Nanobody variants against a molybdate transport system regulatory protein

The nanobody covers a patch of the molybdate transport system regulatory protein where short strands and their adjoining loops meet the start of a helix. This surface offers proline, valine and methionine side chains, along with serines, glutamates and exposed backbone.

Target sequence: MTKSPNDQPRADAPAPAQAQKPARPDVRFRMRIIQDGTIALGPGKVSLLEAVREHGSISAAARSLNMSYRRAWLLMDELNRALASPATVSEHGGQSGGGSMLTPVGEEIVRLYRSIEARAAAVCEAEIEALVKLVKT

Starting nanobody sequence: QWQLVESGGGLVQAGGSLRLSCTASGFTGTIVGRGWYRQTAGNEREWVAFIYSNGLIFYADSVKGRFTISRDNAKNTVYLQMNSLKPEDTAVYYCAAIVYRGGGNYYYWGQGTPVTVSS

Predicted starting complex, target first:
């Protein structure tokens, strides 16, 4: 039952060659839809959908997310089994890693999830800024 | 052997209507969704409308309000009613099925039906 669903990327640290200026905190929404104690949808699974759409295979999507092929495959399988209709399909499964693409369900999940994030950030901008000011710099 | 047999394409003037149909037969897995993609020259296929076995229906934004997908389970056929057609709807329309088999989900494609909307 062990899993690490909280492996969140920190790869977005800015690369200003400097170092003398303090970094501002990154603010990220981490919405999760939980069904029967399991994360049916969350930021990791949505990012995986986007990567599959962009790269056309689970192998390439996994590499773009710094994730093993096995972990990406398991997350995708878990996602598809949590949905009433599948978000992805394989062209030809197998050892070579076959192609994968999003279904209309998969496309709609990405669209809605990112729309919710954008709207929440816009509506709550003042509260987010207030919280950021409470974070020690 | 599985088949997806498409019909109903053709040439129509802008503002007109066409009805596509797609009949499925011979699948050994479970069809969990059916619908249409379309493809213009030089571009990737894009989804247009899908109906899933649980009744869920999806439309691409570009066709909402103009296209209607429906099904007749007794004939194992899905239909795409395309109204208020625009020249931008000109494409080859591919019937697609999502089939669950062997622990996975897979797309199956028809041969494609050309639709031309003249201005």
């Amino acid at each position: 039952m062990t899993k690490s669903p909280n492996d969140q990327p920190r790869a977005d640290a800015p690369a200003p060659a400097q170092a003398q200026k303090p970094a501002r905190p990154d603010v990220r929404f981490r919405m999760r839809i939980i069904q029967d104690g399991t994360i049916a949808l969350g930021p990791g699974k949505v990012s995986l959908l986007e990567a599959v759409r962009e790269h056309g295979s689970i192998s390439a999507a996994a590499r773009s997310l710094n994730m093993s092929y096995r972990r990406a495959w398991l997350l995708m399988d878990e996602l598809n089994r949590a949905l009433a209709s599948p978000a992805t399909v394989s062209e030809h499964g197998g050892q070579s890693g076959g192609g994968s693409m999003l279904t209309p369900v998969g496309e709609e999940i990405v669209r809605l999830y990112r729309s919710i994030e954008a709207r929440a950030a816009a509506v709550c901008e003042a509260e987010i800024e207030a919280l950021v000011k409470l974070v020690k710099t | 052997q599985w088949q997806l047999v498409e019909s109903g394409g053709g040439l129509v003037q802008a503002g007109g209507s066409l009805r596509l149909s797609c009949t499925a037969s011979g699948f050994t897995g479970t069809i969990v969704g059916r619908g249409w993609y379309r493809q213009t020259a030089g571009n990737e296929r894009e989804w247009v409308a899908f109906i899933y076995s649980n009744g869920l229906i999806f439309y691409a934004d570009s066709v909402k309000g103009r296209f209607t997908i429906s099904r007749d389970n007794a004939k194992n056929t899905v239909y795409l009613q395309m109204n208020s057609l625009k020249p931008e709807d000109t494409a080859v329309y591919y019937c697609a099925a999502i089939v669950y088999r062997g622990g996975g989900n897979y797309y199956y494609w028809g041969q494609g039906t050309p639709v031309t909307v003249s201005s």

Residues are numbered sequentially along each chain, without an antibody numbering scheme. At the start, the binder's CDR2 loop lies over target Ser85, Pro104 and Val105, while CDR3 runs along target Val89 and Ser90. Each variant is compared with the parent sequence, meaning the best design so far. All structures and effects on binding are computer predictions, not measurements.

1. What does N105I do in the binder's CDR3? Result: The modelled interaction gets much weaker. Asn105 rests against target Pro86 and forms a backbone hydrogen bond with target Ser90, whereas the variant has no reliable pose. Isoleucine branches close to the backbone and may fit poorly here.

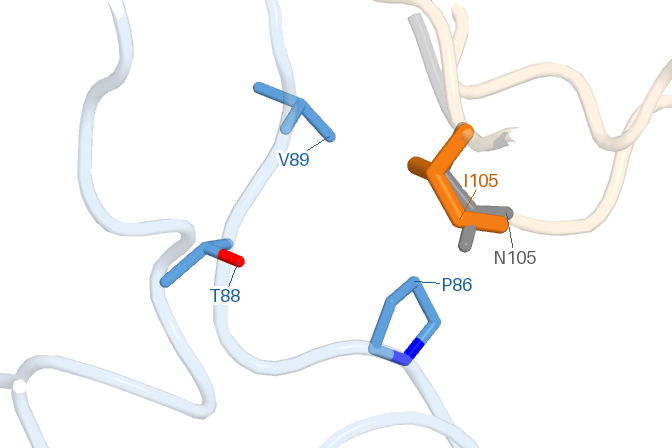
N105I laid onto the earlier design's pose, with the old side chain gray, the new one orange and target Pro86, Thr88 and Val89 blue. Here and below, any dashes link polar atoms that lie close in one sampled model; some don't hold up in repeat predictions, and the text doesn't count them.

2. How does the smaller, polar replacement N105T fare? Result: Again the modelled interaction is much weaker. The binder cannot be placed with confidence, so the fate of the Pro86 and Ser90 contacts is unknown. Threonine branches like isoleucine, which suggests a shared problem of shape.

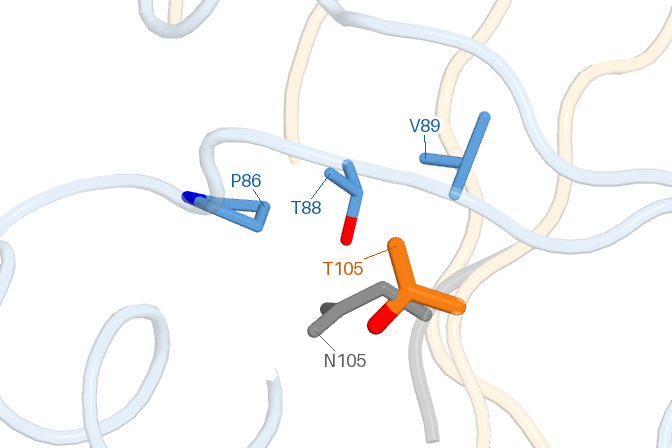
N105T beside target Pro86, Thr88 and Val89.

3. What happens with F50W in CDR2? Result: The modelled interaction weakens. Binder Phe50 lies against target Pro104, and no dependable pose emerges with tryptophan. The larger ring may be hard to accommodate.

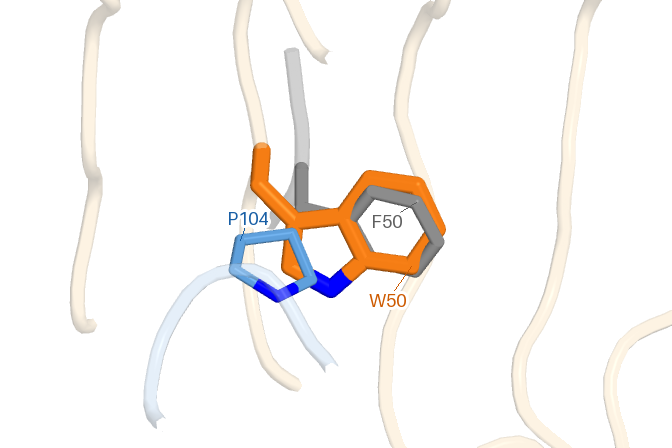
F50W beside target Pro104.

4. What is the effect of an aromatic ring in CDR3, through N105Y? Result: The modelled interaction gets much stronger, and this variant becomes the parent sequence. Tyr105 keeps the Pro86 contact and the backbone bond to Ser90, and also reaches target Val89. Nearby, binder Tyr107 gains contacts with target Ser90 and Glu91, and binder Tyr108 with target His92. The ring probably bridges the nonpolar proline and valine, helping the loop settle along the strand.

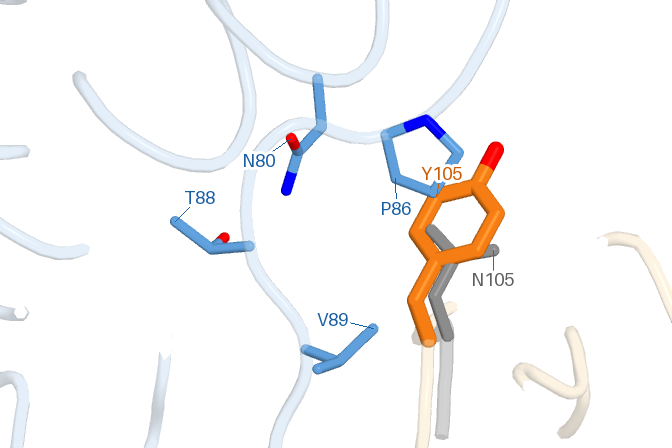
N105Y among target Asn80, Pro86, Thr88 and Val89.

5. How does CDR3 respond to a negative charge, Y107E? Result: The modelled interaction is weaker. Tyr107 touches target Val89, Ser90, Glu91 and Met101, but glutamate packs only against Val89. It retains a backbone bond to Ser90 and adds one to His92, while binder Tyr106 loses its His92 contact. The lost packing, perhaps with repulsion from Glu91, seems to outweigh the added bond.

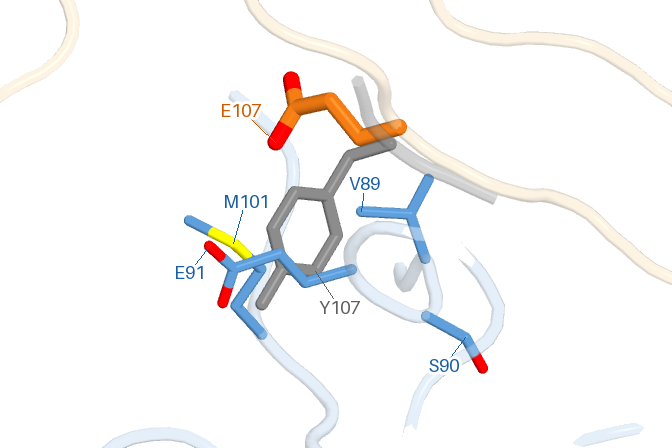
Y107E with target Val89, Ser90, Glu91 and Met101.

6. What does V32Y change in CDR1? Result: It weakens the modelled interaction. Either side chain meets target Pro86, but binder Asn54 loses its hydrogen bond to target Ser85, and binder Tyr106 and Tyr107 lose packing against His92 and Ser90, respectively. The extra bulk may disturb the neighbouring loops.

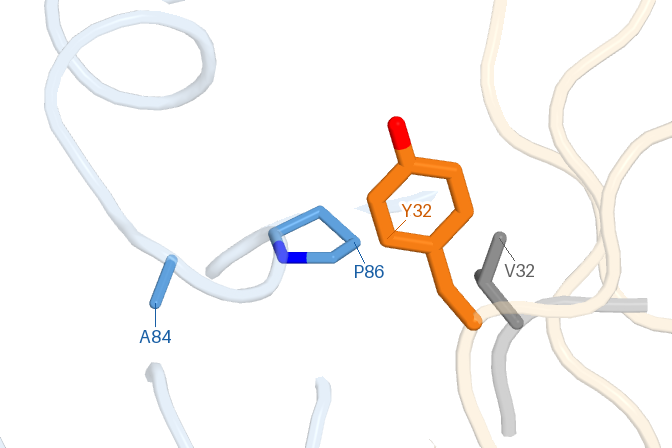
V32Y near target Ala84 and Pro86.

7. How does Y105Q compare with the parent sequence? Result: The modelled interaction becomes much weaker. Tyrosine spans target Pro86 and Val89, while glutamine yields no trustworthy pose. A flexible amide is probably a poor substitute for a broad ring on this nonpolar patch.

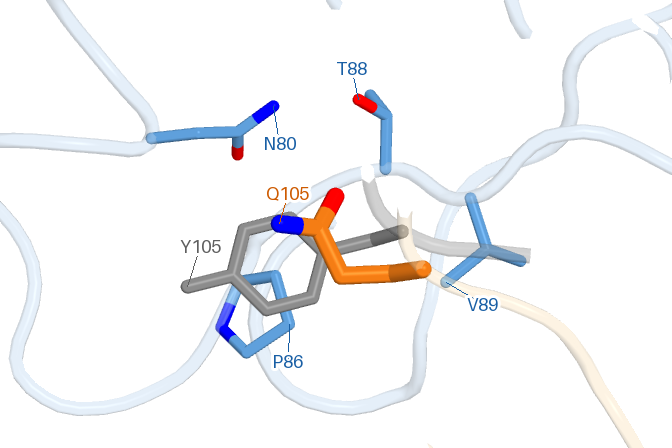
Y105Q among target Asn80, Pro86, Thr88 and Val89.

8. What follows from Y106D, at the next CDR3 position? Result: The modelled interaction weakens sharply. Tyr106 leans on target Ser90 and His92, whereas aspartate only grazes these residues, Val89 and Gly93. Holding a short, charged side chain near the target may cost it contact with water while returning little packing.

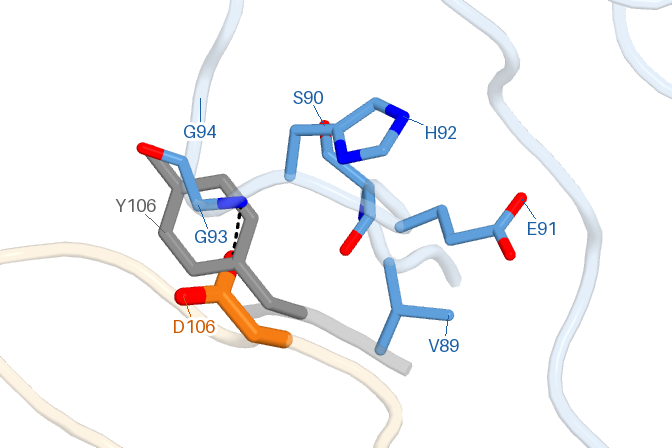
Y106D along the target stretch from Val89 to Gly94.

9. What happens when Y107I exchanges a ring for an aliphatic side chain? Result: The modelled interaction gets stronger, and the replacement is carried forward. Ile107 keeps contact with target Val89, Glu91 and Met101 and retains the backbone bond to Ser90, though it no longer packs against that serine. No new contact explains the gain, but a compact hydrophobic group may fit better against the valine and methionine.

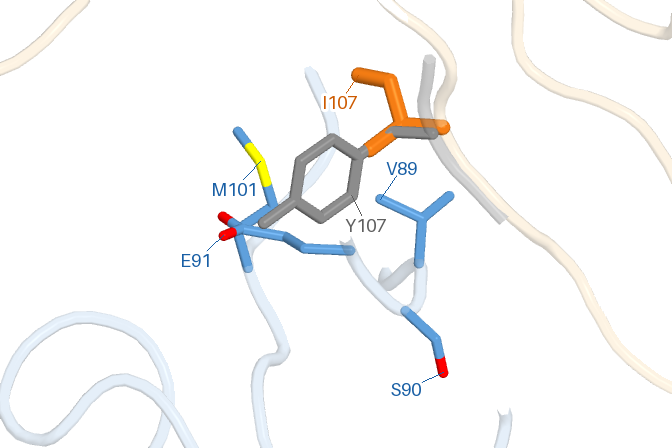
Y107I with target Val89, Ser90, Glu91 and Met101.

10. How does CDR2 respond to a positive charge, F50R? Result: The modelled interaction is far weaker. Arginine still touches target Pro104, but the binder shifts, parting its Phe58 from target Glu108 and its Ile98 from target Thr103. Together with F50W, this suggests that the site prefers a nonpolar side chain of about phenylalanine's size.

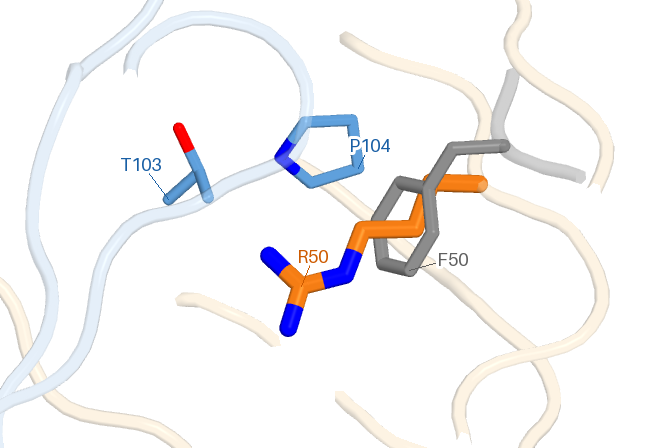
F50R beside target Thr103 and Pro104.

11. What does Y106V do? Result: The modelled interaction stays about the same, and the parent sequence is kept. In this parent's model, Tyr106 lies against target Ser90, Gly93 and Gly94. Valine meets target His92 instead, as does binder Trp2. The ring appears dispensable, so its loss alone is unlikely to explain the aspartate outcome.

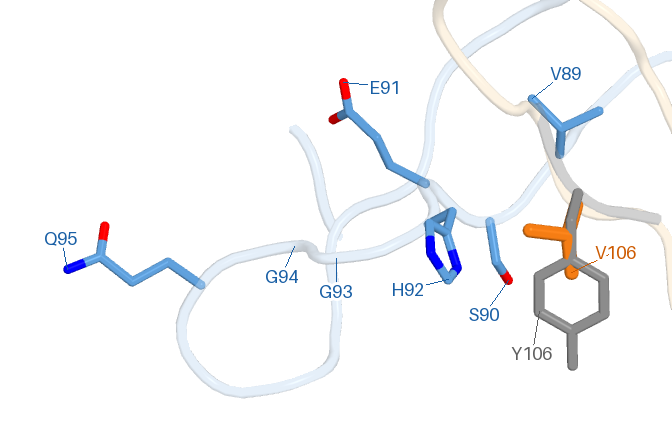
Y106V along the target stretch from Val89 to Gln95.

12. How does F58L fare where CDR2 meets the target helix? Result: The modelled interaction strengthens, giving a new parent sequence. Like phenylalanine, leucine contacts target Pro104, Val105 and Glu108. Binder Trp47, in the framework, now reaches target Glu107, although binder Lys64 comes close to the similarly charged target Arg111. The smaller side chain may let the binder sit more snugly against the helix, outweighing any repulsion.

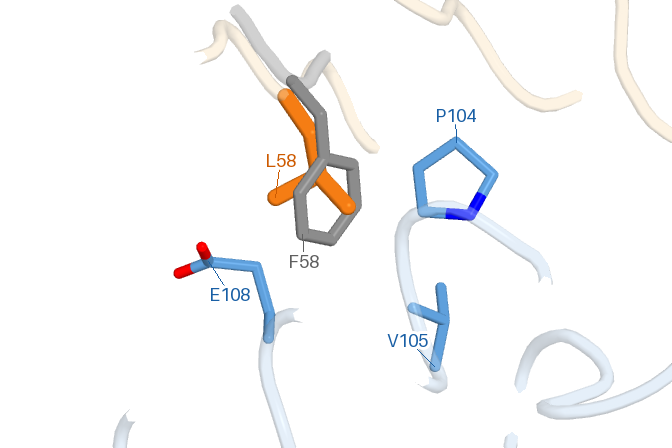
F58L with target Pro104, Val105 and Glu108.

13. What is the effect of leucine in CDR3, through Y105L? Result: The modelled interaction gets weaker. Leu105 preserves the contact with target Pro86 and the backbone bond to Ser90, but misses Val89. Hydrophobic character alone apparently cannot replace the reach of tyrosine's ring.

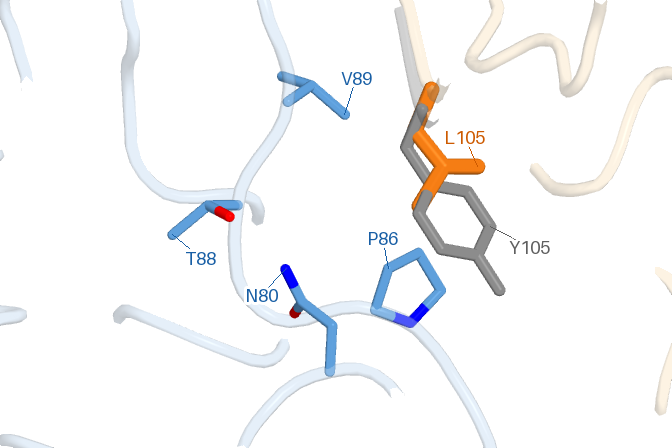
Y105L among target Asn80, Pro86, Thr88 and Val89.

14. What does I98F change near the start of CDR3? Result: The modelled interaction is essentially unchanged, so Ile98 stays. Phenylalanine keeps the contacts with target Val89 and Thr103 and adds Pro104, while binder Tyr105 reaches target Asn80. Binder Trp47 loses its Glu107 contact, and Lys64 is no longer close to Arg111. These gains and losses may cancel.

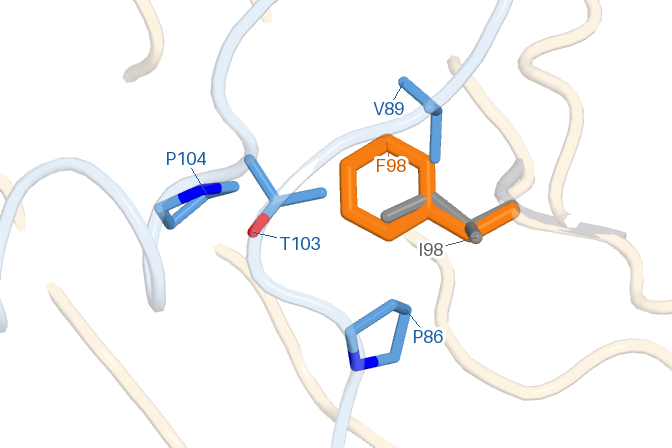
I98F with target Pro86, Val89, Thr103 and Pro104.

15. How does the long, basic side chain of Y106R fare? Result: The modelled interaction holds roughly steady, and the parent sequence keeps tyrosine. Packing against target Ser90 gives way to contact with target Gly93 and a hydrogen bond to its backbone, apparently an even trade.

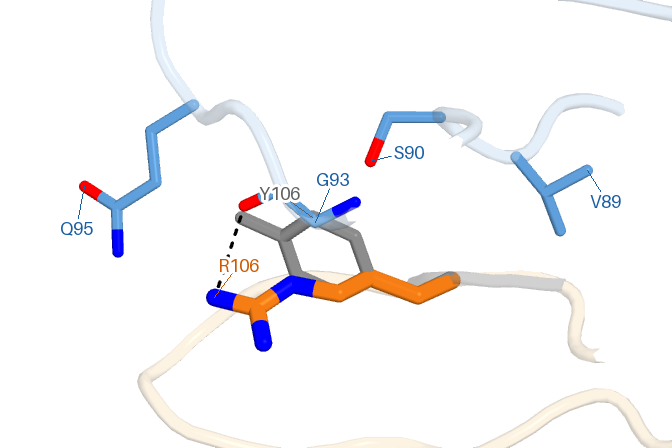
Y106R with target Val89, Ser90, Gly93 and Gln95.

The best design overall carries F58L, N105Y and Y107I. Its modelled interaction is much stronger than that of the starting nanobody, and its interface is predicted with confidence.

Final sequence: QWQLVESGGGLVQAGGSLRLSCTASGFTGTIVGRGWYRQTAGNEREWVAFIYSNGLILYADSVKGRFTISRDNAKNTVYLQMNSLKPEDTAVYYCAAIVYRGGGYYIYWGQGTPVTVSS

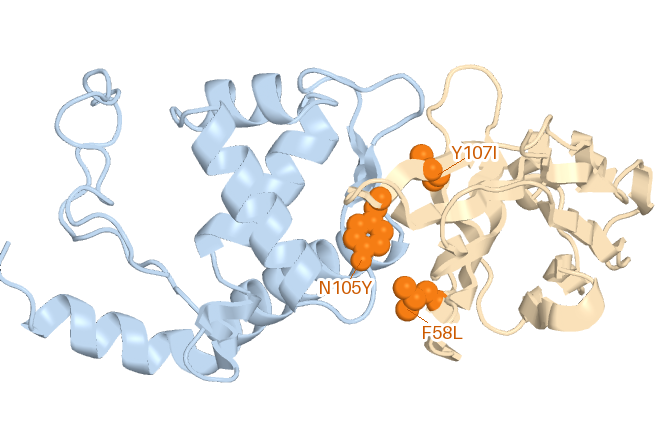
The whole final complex, with the target pale blue, the binder pale orange and the side chains that differ from the start as orange spheres.

Against this target, the predictions favor a CDR3 whose backbone bonds to target Ser90 through positions 105 and 107 while its side chains cover the adjacent nonpolar surface. Binder position 105 does best with tyrosine, spanning Pro86 and Val89. Leucine falls short there, and asparagine, glutamine, isoleucine and threonine fall far short. At binder position 107, compact, hydrophobic isoleucine against Val89 and Met101 is preferred to tyrosine, and glutamate is disfavored.

Around target Pro104, the predictions favor nonpolar CDR2 side chains of moderate size: phenylalanine at 50 and leucine at 58. They argue against tryptophan or arginine at 50, and against enlarging binder Val32 to tyrosine. There is more freedom at binder position 98, which accepts isoleucine or phenylalanine, and at 106, where tyrosine, valine and arginine serve about equally but aspartate is best avoided.